Nanobody design against ribosomal protein S20

The starting design is a 123-residue nanobody that sits against a helical surface of 30S ribosomal protein S20 from an Acidobacteriota bacterium.

Target sequence: MSTKATRRIKELYYDTTKSSIEKDLREAIELFKTLQDEPDRESVAIYMDGLSQMRSEWRIEKARVREKAGRASLKEQPARPQKRKRRLRNK

Starting nanobody: QVQLQESGGGLVQAGGSLRLSCTTSGLTSLIIAVSWFRQAPGEEREFVGAIYKVEGFTDYADSVKGRFTISRDNAKNTFYLQMNSLKTEDTAVYYCAAKARRGPGSLEYVYYWGQGTQVTVSS

Here is the predicted structure of the unmutated complex.
């Protein structure tokens, strides 16, 4: 393991979640800035790209969910009798 | 698959400037970094600098720091090497190389190389 910073960047990549990605990418970016030479930057570039891509994908997903929820709310009308599964659903 | 093509090389006087271009095509979304290397006759290939897709971070060899700048134009899938204050020691064939994932989500990567463009700095 070449540095503490490169190890931490890899940990952030594997541990990040939808709820923590903004904070985790911010931390990873600060660590990446501390890398002084090209081999260290090369060793983690793929992990940095992965974190950046996860953030972008999750931002797009959040926007799509919000847009669909807004459309459903605008189009929602009082329920008609029972087009949906009745009482049941279950889970 | 990523293809790279350098252009913009040529003859320039010491103290002059030259801008090289590296046009990328194919699966360019897989690119995570682009680097410039150079090789003079009888010498080993030397790292010049890199630009990383994340945040556009750049890195430069000490021999070119302050004189060379790497940038990109995403709309044109093109990376540039701006070379200022050129010295005869900068004479070489310049190559761009892309570090790219083997596929979406992969932690495996491949380097793709351009064919090279000659830069000659005369005194």
């Amino acid at each position: 393991m070449s540095t503490k910073a490169t190890r931490r960047i890899k940990e952030l990549y594997y541990d990040t979640t939808k709820s923590s990605i903004e904070k985790d990418l911010r931390e990873a970016i600060e660590l990446f800035k501390t890398l002084q030479d090209e081999p260290d930057r090369e060793s983690v570039a793929i992990y940095m790209d992965g974190l950046s891509q996860m953030r972008s994908e999750w931002r797009i997903e959040k926007a799509r969910v919000r847009e669909k929820a807004g459309r459903a709310s605008l189009k929602e009308q009082p329920a008609r009798p029972q087009k949906r599964k009745r009482r049941l659903r279950n889970k | 698959q990523v293809q790279l093509q350098e252009s913009g090389g040529g003859l320039v006087q010491a103290g002059g400037s030259l801008r090289l271009s590296c046009t990328t095509s194919g699966l360019t979304s897989l690119i995570i970094a682009v680097s410039w290397f150079r090789q003079a006759p009888g010498e080993e290939r030397e790292f010049v600098g890199a630009i990383y897709k994340v945040e556009g971070f750049t890195d430069y060899a000490d021999s070119v720091k302050g004189r060379f700048t790497i940038s990109r134009d995403n709309a044109k899938n093109t990376f540039y090497l701006q070379m200022n204050s050129l010295k005869t020691e900068d004479t070489a064939v310049y190559y761009c190389a892309a570090k790219a994932r083997r596929g979406p989500g992969s932690l495996e990567y491949v380097y793709y190389w351009g064919q090279g463009t000659q830069v000659t700095v005369s005194s």

Numbering runs sequentially along each chain, with no antibody scheme. The nanobody's CDR2 loop covers target I29, F32, K33, R41, A45 and M48, while CDR3 lies over target Y13, E42, I46 and Y47. All three CDRs meet at target D49, and framework F47 rests on target E38.

All structures and binding changes here are computed, with a prediction model judging each variant's interface; nothing is measured. Every swap is in the nanobody, and each variant is compared with its parent, the best design so far.

1. What does G56D + Y111T do, given that G56 in CDR2 has no steady contact and Y111 in CDR3 hydrogen-bonds to target E42? The variant comes out ahead in the prediction and becomes the parent. Neither new residue holds a steady contact. Nanobody K99 now packs on target E42, while F57 loses target I29 and Y109 loses target I46. These shifts do not clearly explain the gain.

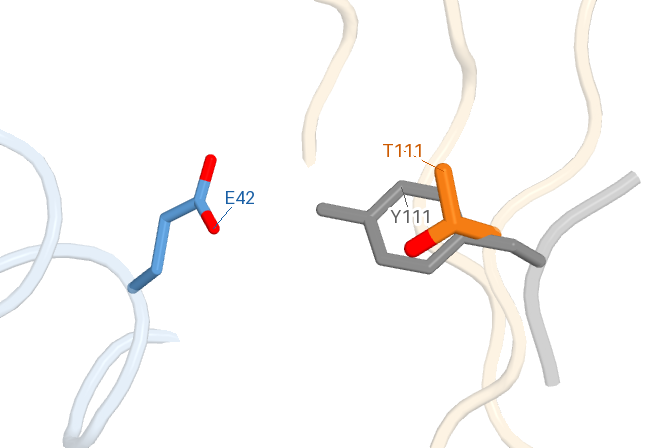
Y111T beside target E42, with the old side chain gray, the new one orange and target residues blue, as in all the close-ups. Here and below, any dashes link polar atoms that lie close in one sampled model; the text follows the consensus of the predictions, so the two can differ.

2. In CDR2, F57 packs on target F32, K33 and R41. How does F57K fare? Predicted affinity is far lower, and the model finds no reliable way to place the nanobody. Lysine probably fails on two counts: it removes a hydrophobic ring from beside target F32 and brings positive charge near two basic target residues.

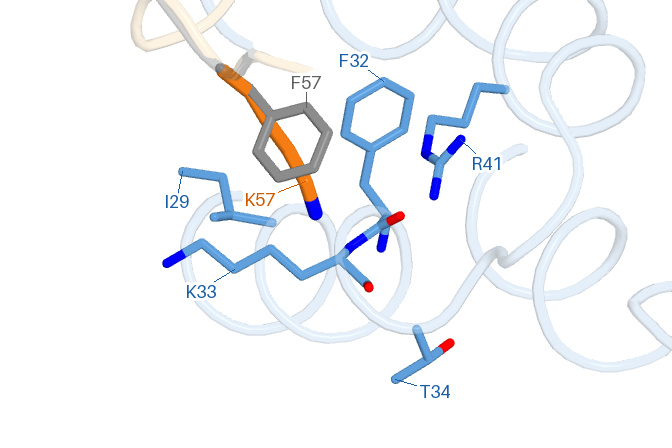
F57K laid onto the parent's pose, near target I29, F32, K33 and R41.

3. Y52 in CDR2 lies against target F32, R41 and A45, while S106 in CDR3 only grazes target I46. What follows from Y52H + S106T? This variant is far inferior by the score. The nanobody docks differently, with H52 packing on target I46 and Y47 and hydrogen-bonding to the latter; T106 has no steady contact. The smaller, more polar histidine may fill the original site poorly, though the swaps are not tested apart.

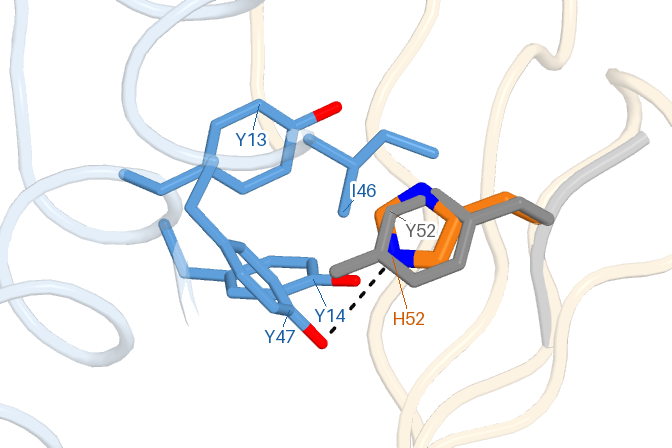
Y52H with the parent laid onto the new pose, near target Y13, Y14, I46 and Y47.

4. In CDR3, R101 packs on target I46, hydrogen-bonds to its backbone and forms a salt bridge with target D49; L107 packs on target Y13, I46 and Y47. Where does R101H + L107M land? It falls behind in the prediction. M107 keeps all of leucine's partners. H101 still touches target I46 and hydrogen-bonds to target D49, but the salt bridge and backbone bond are gone, making arginine's loss the likelier cause.

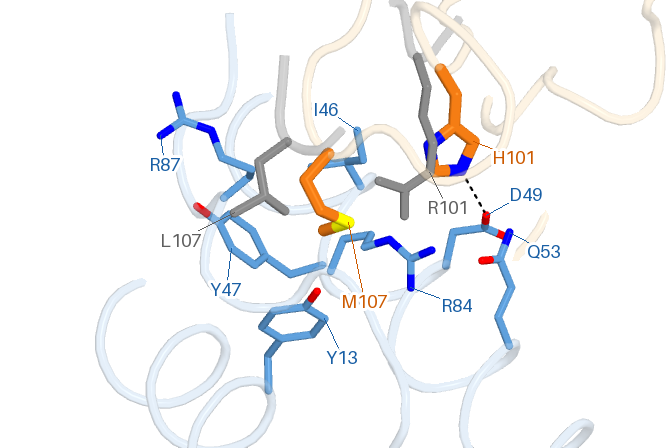
R101H + L107M near target Y13, I46, Y47 and D49.

5. E55 in CDR2 packs on target I29 and forms a salt bridge with target R55, while F57 covers target F32, K33 and R41. What is the effect of E55L + F57D? Predicted affinity drops sharply, and no convincing complex emerges. Leucine cannot make the salt bridge, and aspartate puts a charge where a ring meets target F32. Either could be responsible.

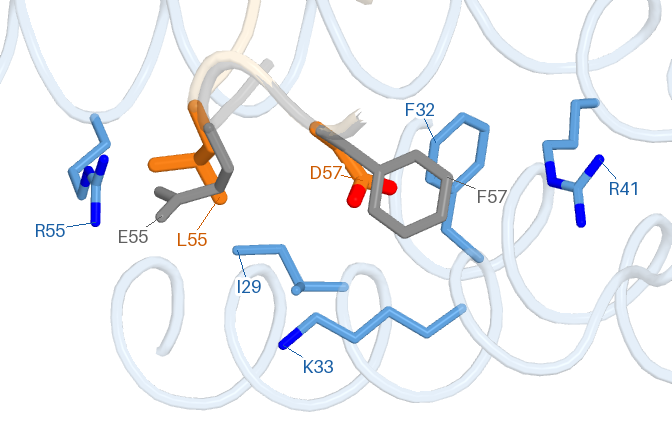
E55L + F57D laid onto the parent's pose, near target I29, F32, K33 and R55.

6. How does E55L + D56G compare, where E55 contacts target I29 and R55 and D56 has no steady partner? It comes out far behind in the prediction. L55 still packs on target I29, but the salt bridge is lost, and nanobody L107 loses target I46. The restored G56 makes no steady contact. The missing charge pair is a plausible cause, although the swap at 56 may contribute.

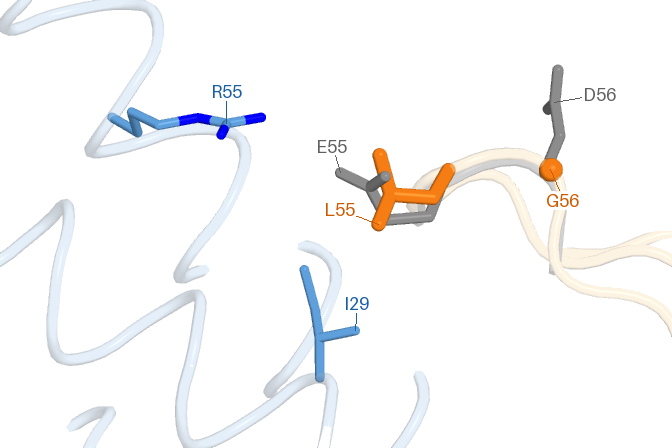
E55L + D56G near target I29 and R55.

7. E108 in CDR3 just brushes target I46. What happens with E108D? Predicted affinity is about the same, so the parent stays. D108 also only brushes target I46, and nanobody Y109 regains its packing there. Shortening this peripheral side chain while keeping its charge seems to matter little.

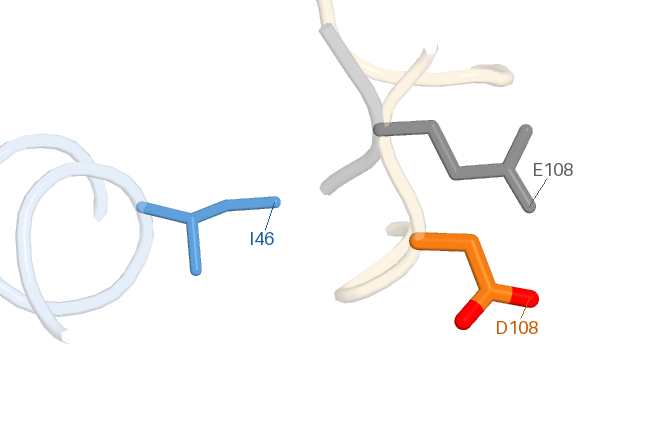
E108D beside target I46.

8. Y52 and F57 both lie against target F32 and R41, with Y52 also reaching target A45 and F57 target K33. What does Y52D + F57Y bring? The variant is far inferior by the score, and its placement is uncertain. Trading a packed ring for a short, charged aspartate looks like the harsher change, but the added hydroxyl at 57 cannot be judged separately.

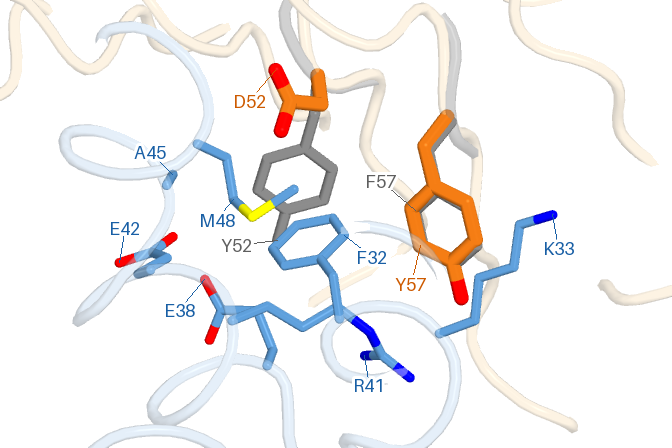
Y52D + F57Y laid onto the parent's pose, near target F32, K33, R41 and A45.

9. L107 sits among target Y13, I46 and Y47. How does the model respond to L107D? Predicted affinity is much lower, with no dependable binding arrangement. Two aromatic rings and an isoleucine make a largely hydrophobic patch, where aspartate would probably give up surrounding water without finding a charge partner.

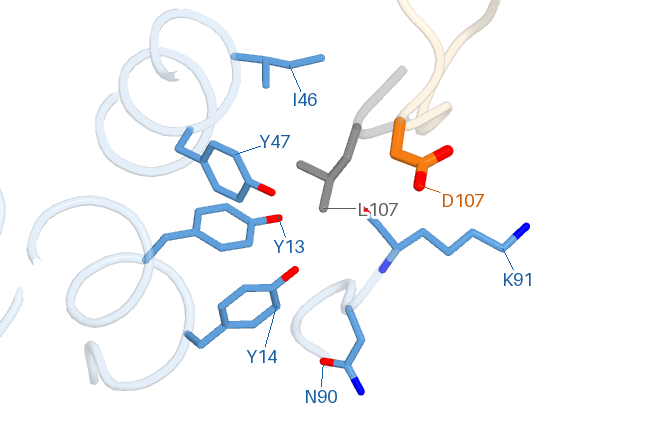
L107D laid onto the parent's pose, near target Y13, Y14, I46 and Y47.

10. What comes of E55S + R101Y, when E55 contacts target I29 and R55, and R101 contacts target I46 and D49? The variant trails far behind in the prediction, and the model cannot settle on a pose. Neither serine nor tyrosine can maintain its predecessor's salt bridge, so losing both charge pairs is a likely reason.

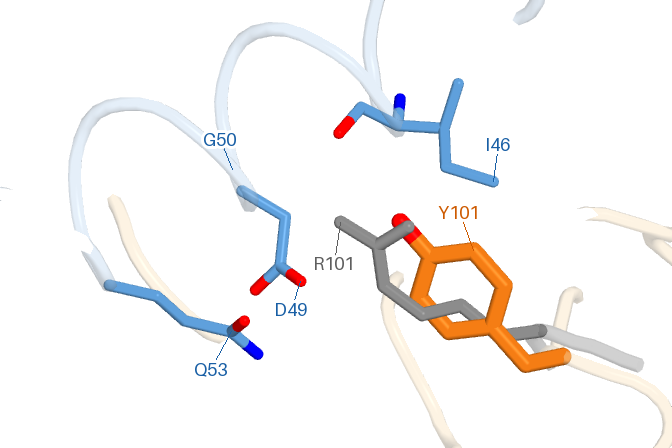
R101Y laid onto the parent's pose, near target I46, D49, G50 and Q53.

11. K53 in CDR2 forms a salt bridge with target D49, and K99 in CDR3 both packs on and forms a salt bridge with target E42. How does K53R + K99L turn out? Predicted affinity is higher, and both swaps carry forward. R53 keeps its salt bridge, L99 packs on target E42 without one, and nanobody Y109 regains target I46. Arginine's broad charged tip or leucine's packing may help, but the credit cannot be divided.

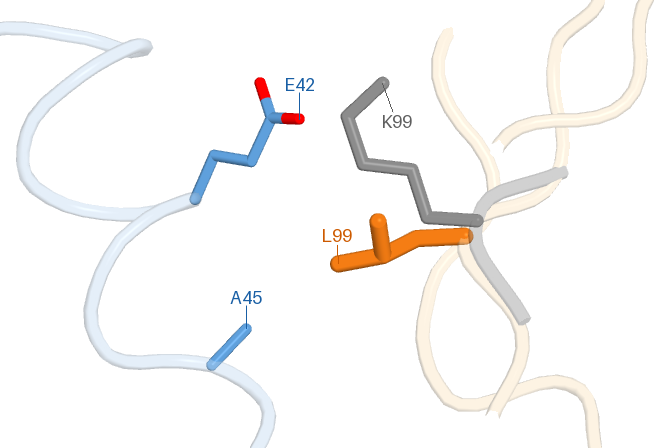
K99L near target E42 and A45.

12. I32 in CDR1 packs on target A45, I46 and D49. What is the result of I32D? By the score it is far inferior, and the nanobody has no trustworthy pose. Aspartate would remove hydrophobic contact at the center of the site and put a negative charge beside target D49, both probably costly.

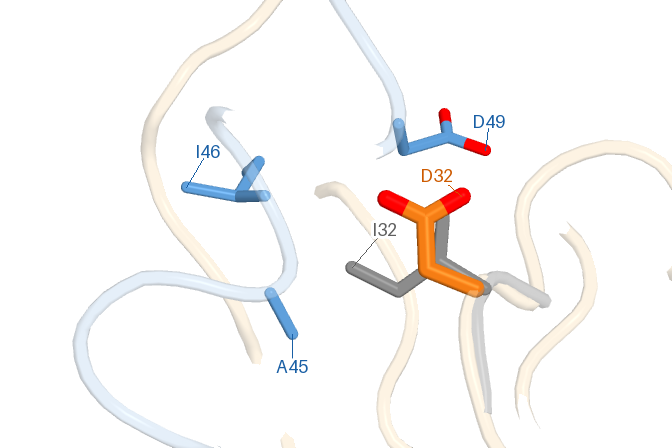
I32D laid onto the parent's pose, near target A45, I46 and D49.

13. V54 in CDR2 rests on target M48, next to E55 with its contacts to target I29 and R55. Where does V54Q + E55N stand? It lands far behind in the prediction, without a well-defined complex. Glutamine makes a hydrophobic contact more polar, and asparagine removes the charge facing target R55; either or both may account for the drop.

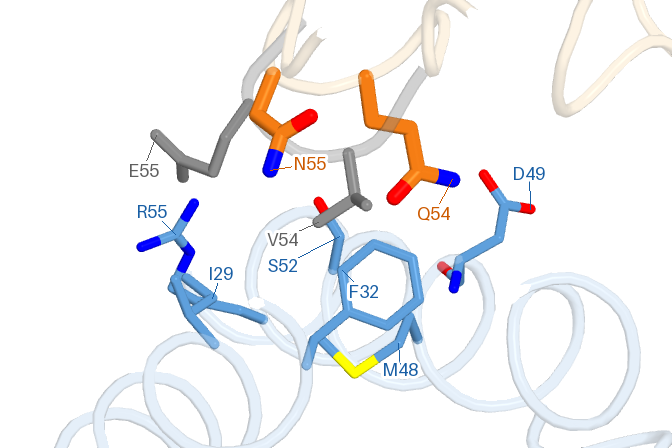
V54Q + E55N laid onto the parent's pose, near target I29, M48, S52 and R55.

14. In the current parent, F57 packs on target F32 and K33. What does F57L do? It is superior by the score and becomes the parent. L57 keeps target F32 and exchanges target K33 for I29. Together with the lysine result, this suggests that the position needs hydrophobic character rather than a ring, and that branched leucine fits the patch better.

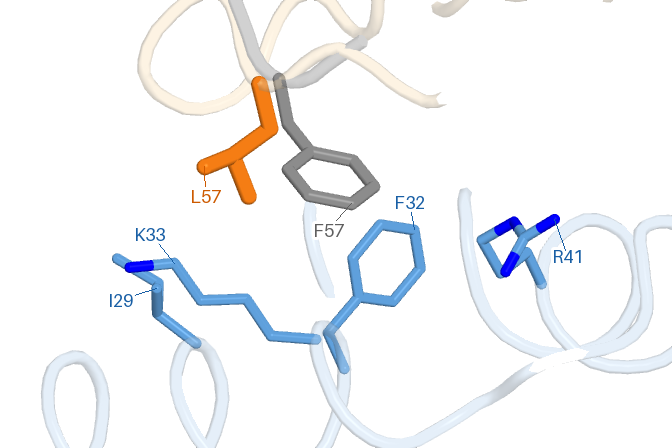
F57L near target I29, F32, K33 and R41.

15. With L107 packed on target Y13, I46 and Y47, how does L107V perform? It runs about level in the prediction and is not kept. V107 holds both target tyrosines but no longer packs on I46. Given the aspartate result, nonpolar character appears to matter more here than length.

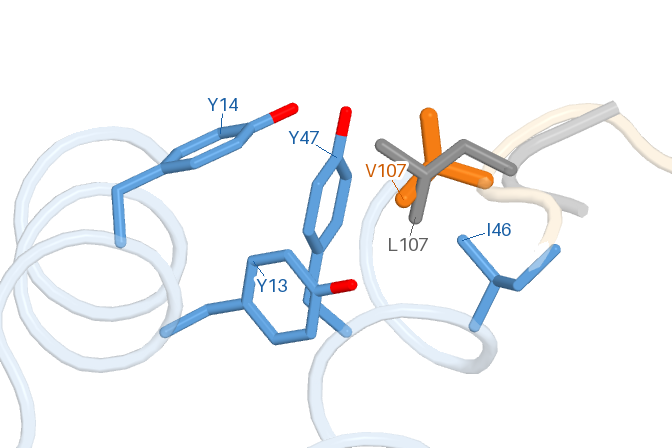
L107V near target Y13, Y14, I46 and Y47.

16. D59 in CDR2 packs on target R41 and forms a salt bridge with it. What about D59W? Predicted affinity hardly moves, and the parent stands. W59 packs on target F32 and R41 but has no salt bridge; nanobody L57 loses target I29, and Y109 loses target E42. The new ring contact may roughly offset these losses.

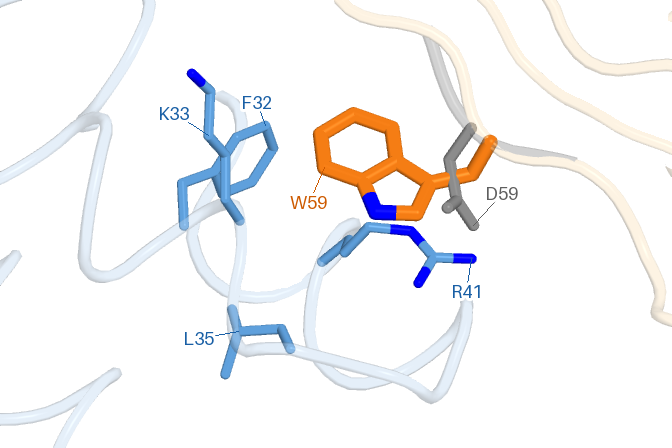
D59W near target F32, K33, L35 and R41.

17. Y109 in CDR3 lies against target E42 and I46. How does Y109G compare? The two are about even by the score, so tyrosine stays. G109 only skims target I46, while nanobody L99 loses its packing on target E42 and R101 its packing on target I46. The contact losses do not explain the tie, but the ring appears dispensable.

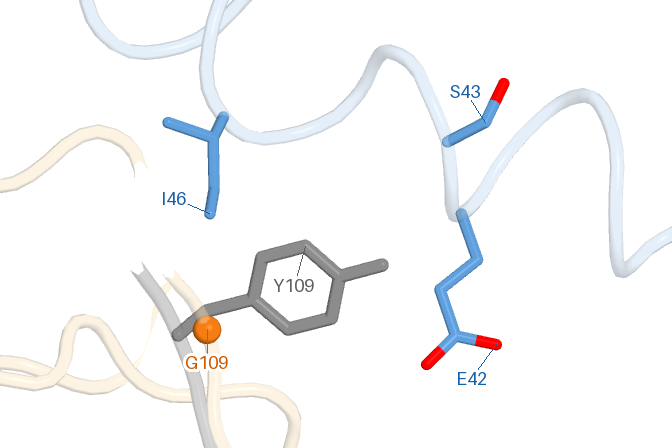
Y109G near target E42, S43 and I46.

18. V34 in CDR1 has no steady contact with the target. What follows from V34L? Predicted affinity is essentially unchanged, and the swap is dropped. L34 also makes no steady contact, so this conservative change probably leaves the interface much as it is.

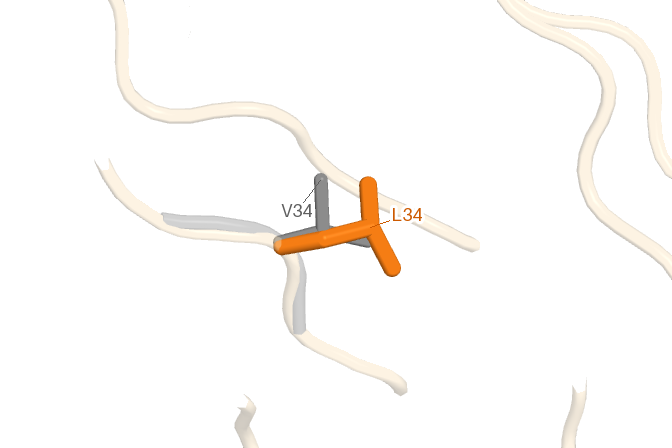
V34L, with no target residue close enough to be drawn.

19. Y52 packs on target F32, R41 and A45, and R101 engages target I46 and D49. What is the outcome of Y52F + R101Y? The variant comes out far behind in the prediction. F52 loses target R41. Y101 packs on target I46 and hydrogen-bonds to target D49, but lacks the salt bridge and backbone bond. Nanobody L107 also loses both target tyrosines, and Y109 loses target E42. The bulky ring at 101 may disturb CDR3, though Y52F could share the blame.

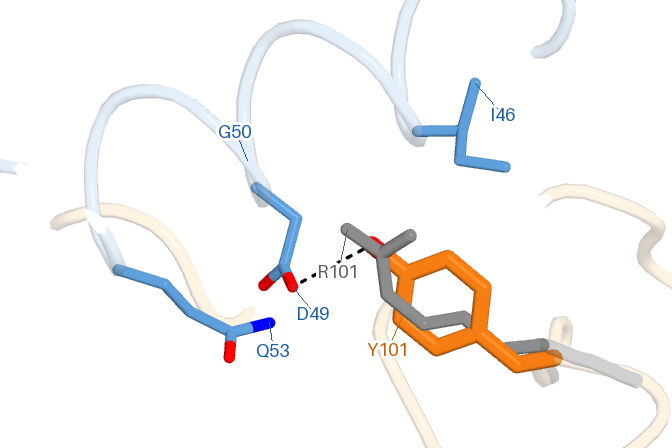
R101Y near target I46, D49, G50 and Q53.

The best design overall is variant 14, which carries K53R + G56D + F57L + K99L + Y111T. Its predicted affinity is far higher than the starting design's, and its interface is modelled with confidence.

Final nanobody: QVQLQESGGGLVQAGGSLRLSCTTSGLTSLIIAVSWFRQAPGEEREFVGAIYRVEDLTDYADSVKGRFTISRDNAKNTFYLQMNSLKTEDTAVYYCAALARRGPGSLEYVTYWGQGTQVTVSS

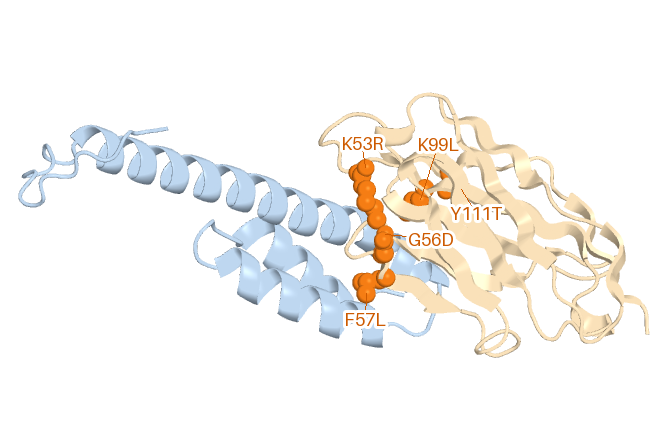
The whole final complex, with the target pale blue, the nanobody pale orange and side chains that differ from the start as orange spheres.

For this target, the predictions favor nonpolar side chains at three nanobody positions: isoleucine at 32 against target A45, I46 and D49; leucine at 57 against target I29 and F32; and leucine or valine at 107 against target Y13 and Y47. They also favor keeping nanobody Y52 on target F32, R41 and A45, and V54 on target M48, although these are changed only in paired swaps.

Around this packing, the favored design pairs nanobody R53 and R101 with target D49, and nanobody E55 with target R55. Every variant replacing E55 or R101 scores lower, though each carries a second swap. Other salt bridges look optional: nanobody 99 can be leucine beside target E42, at least alongside R53, and 59 can be tryptophan beside target R41. The swaps tried at nanobody 34, 108 and 109 make little predicted difference. What the predictions most clearly warn against is putting charge into the hydrophobic contacts, as with aspartate at nanobody 32 or 107, or lysine at 57.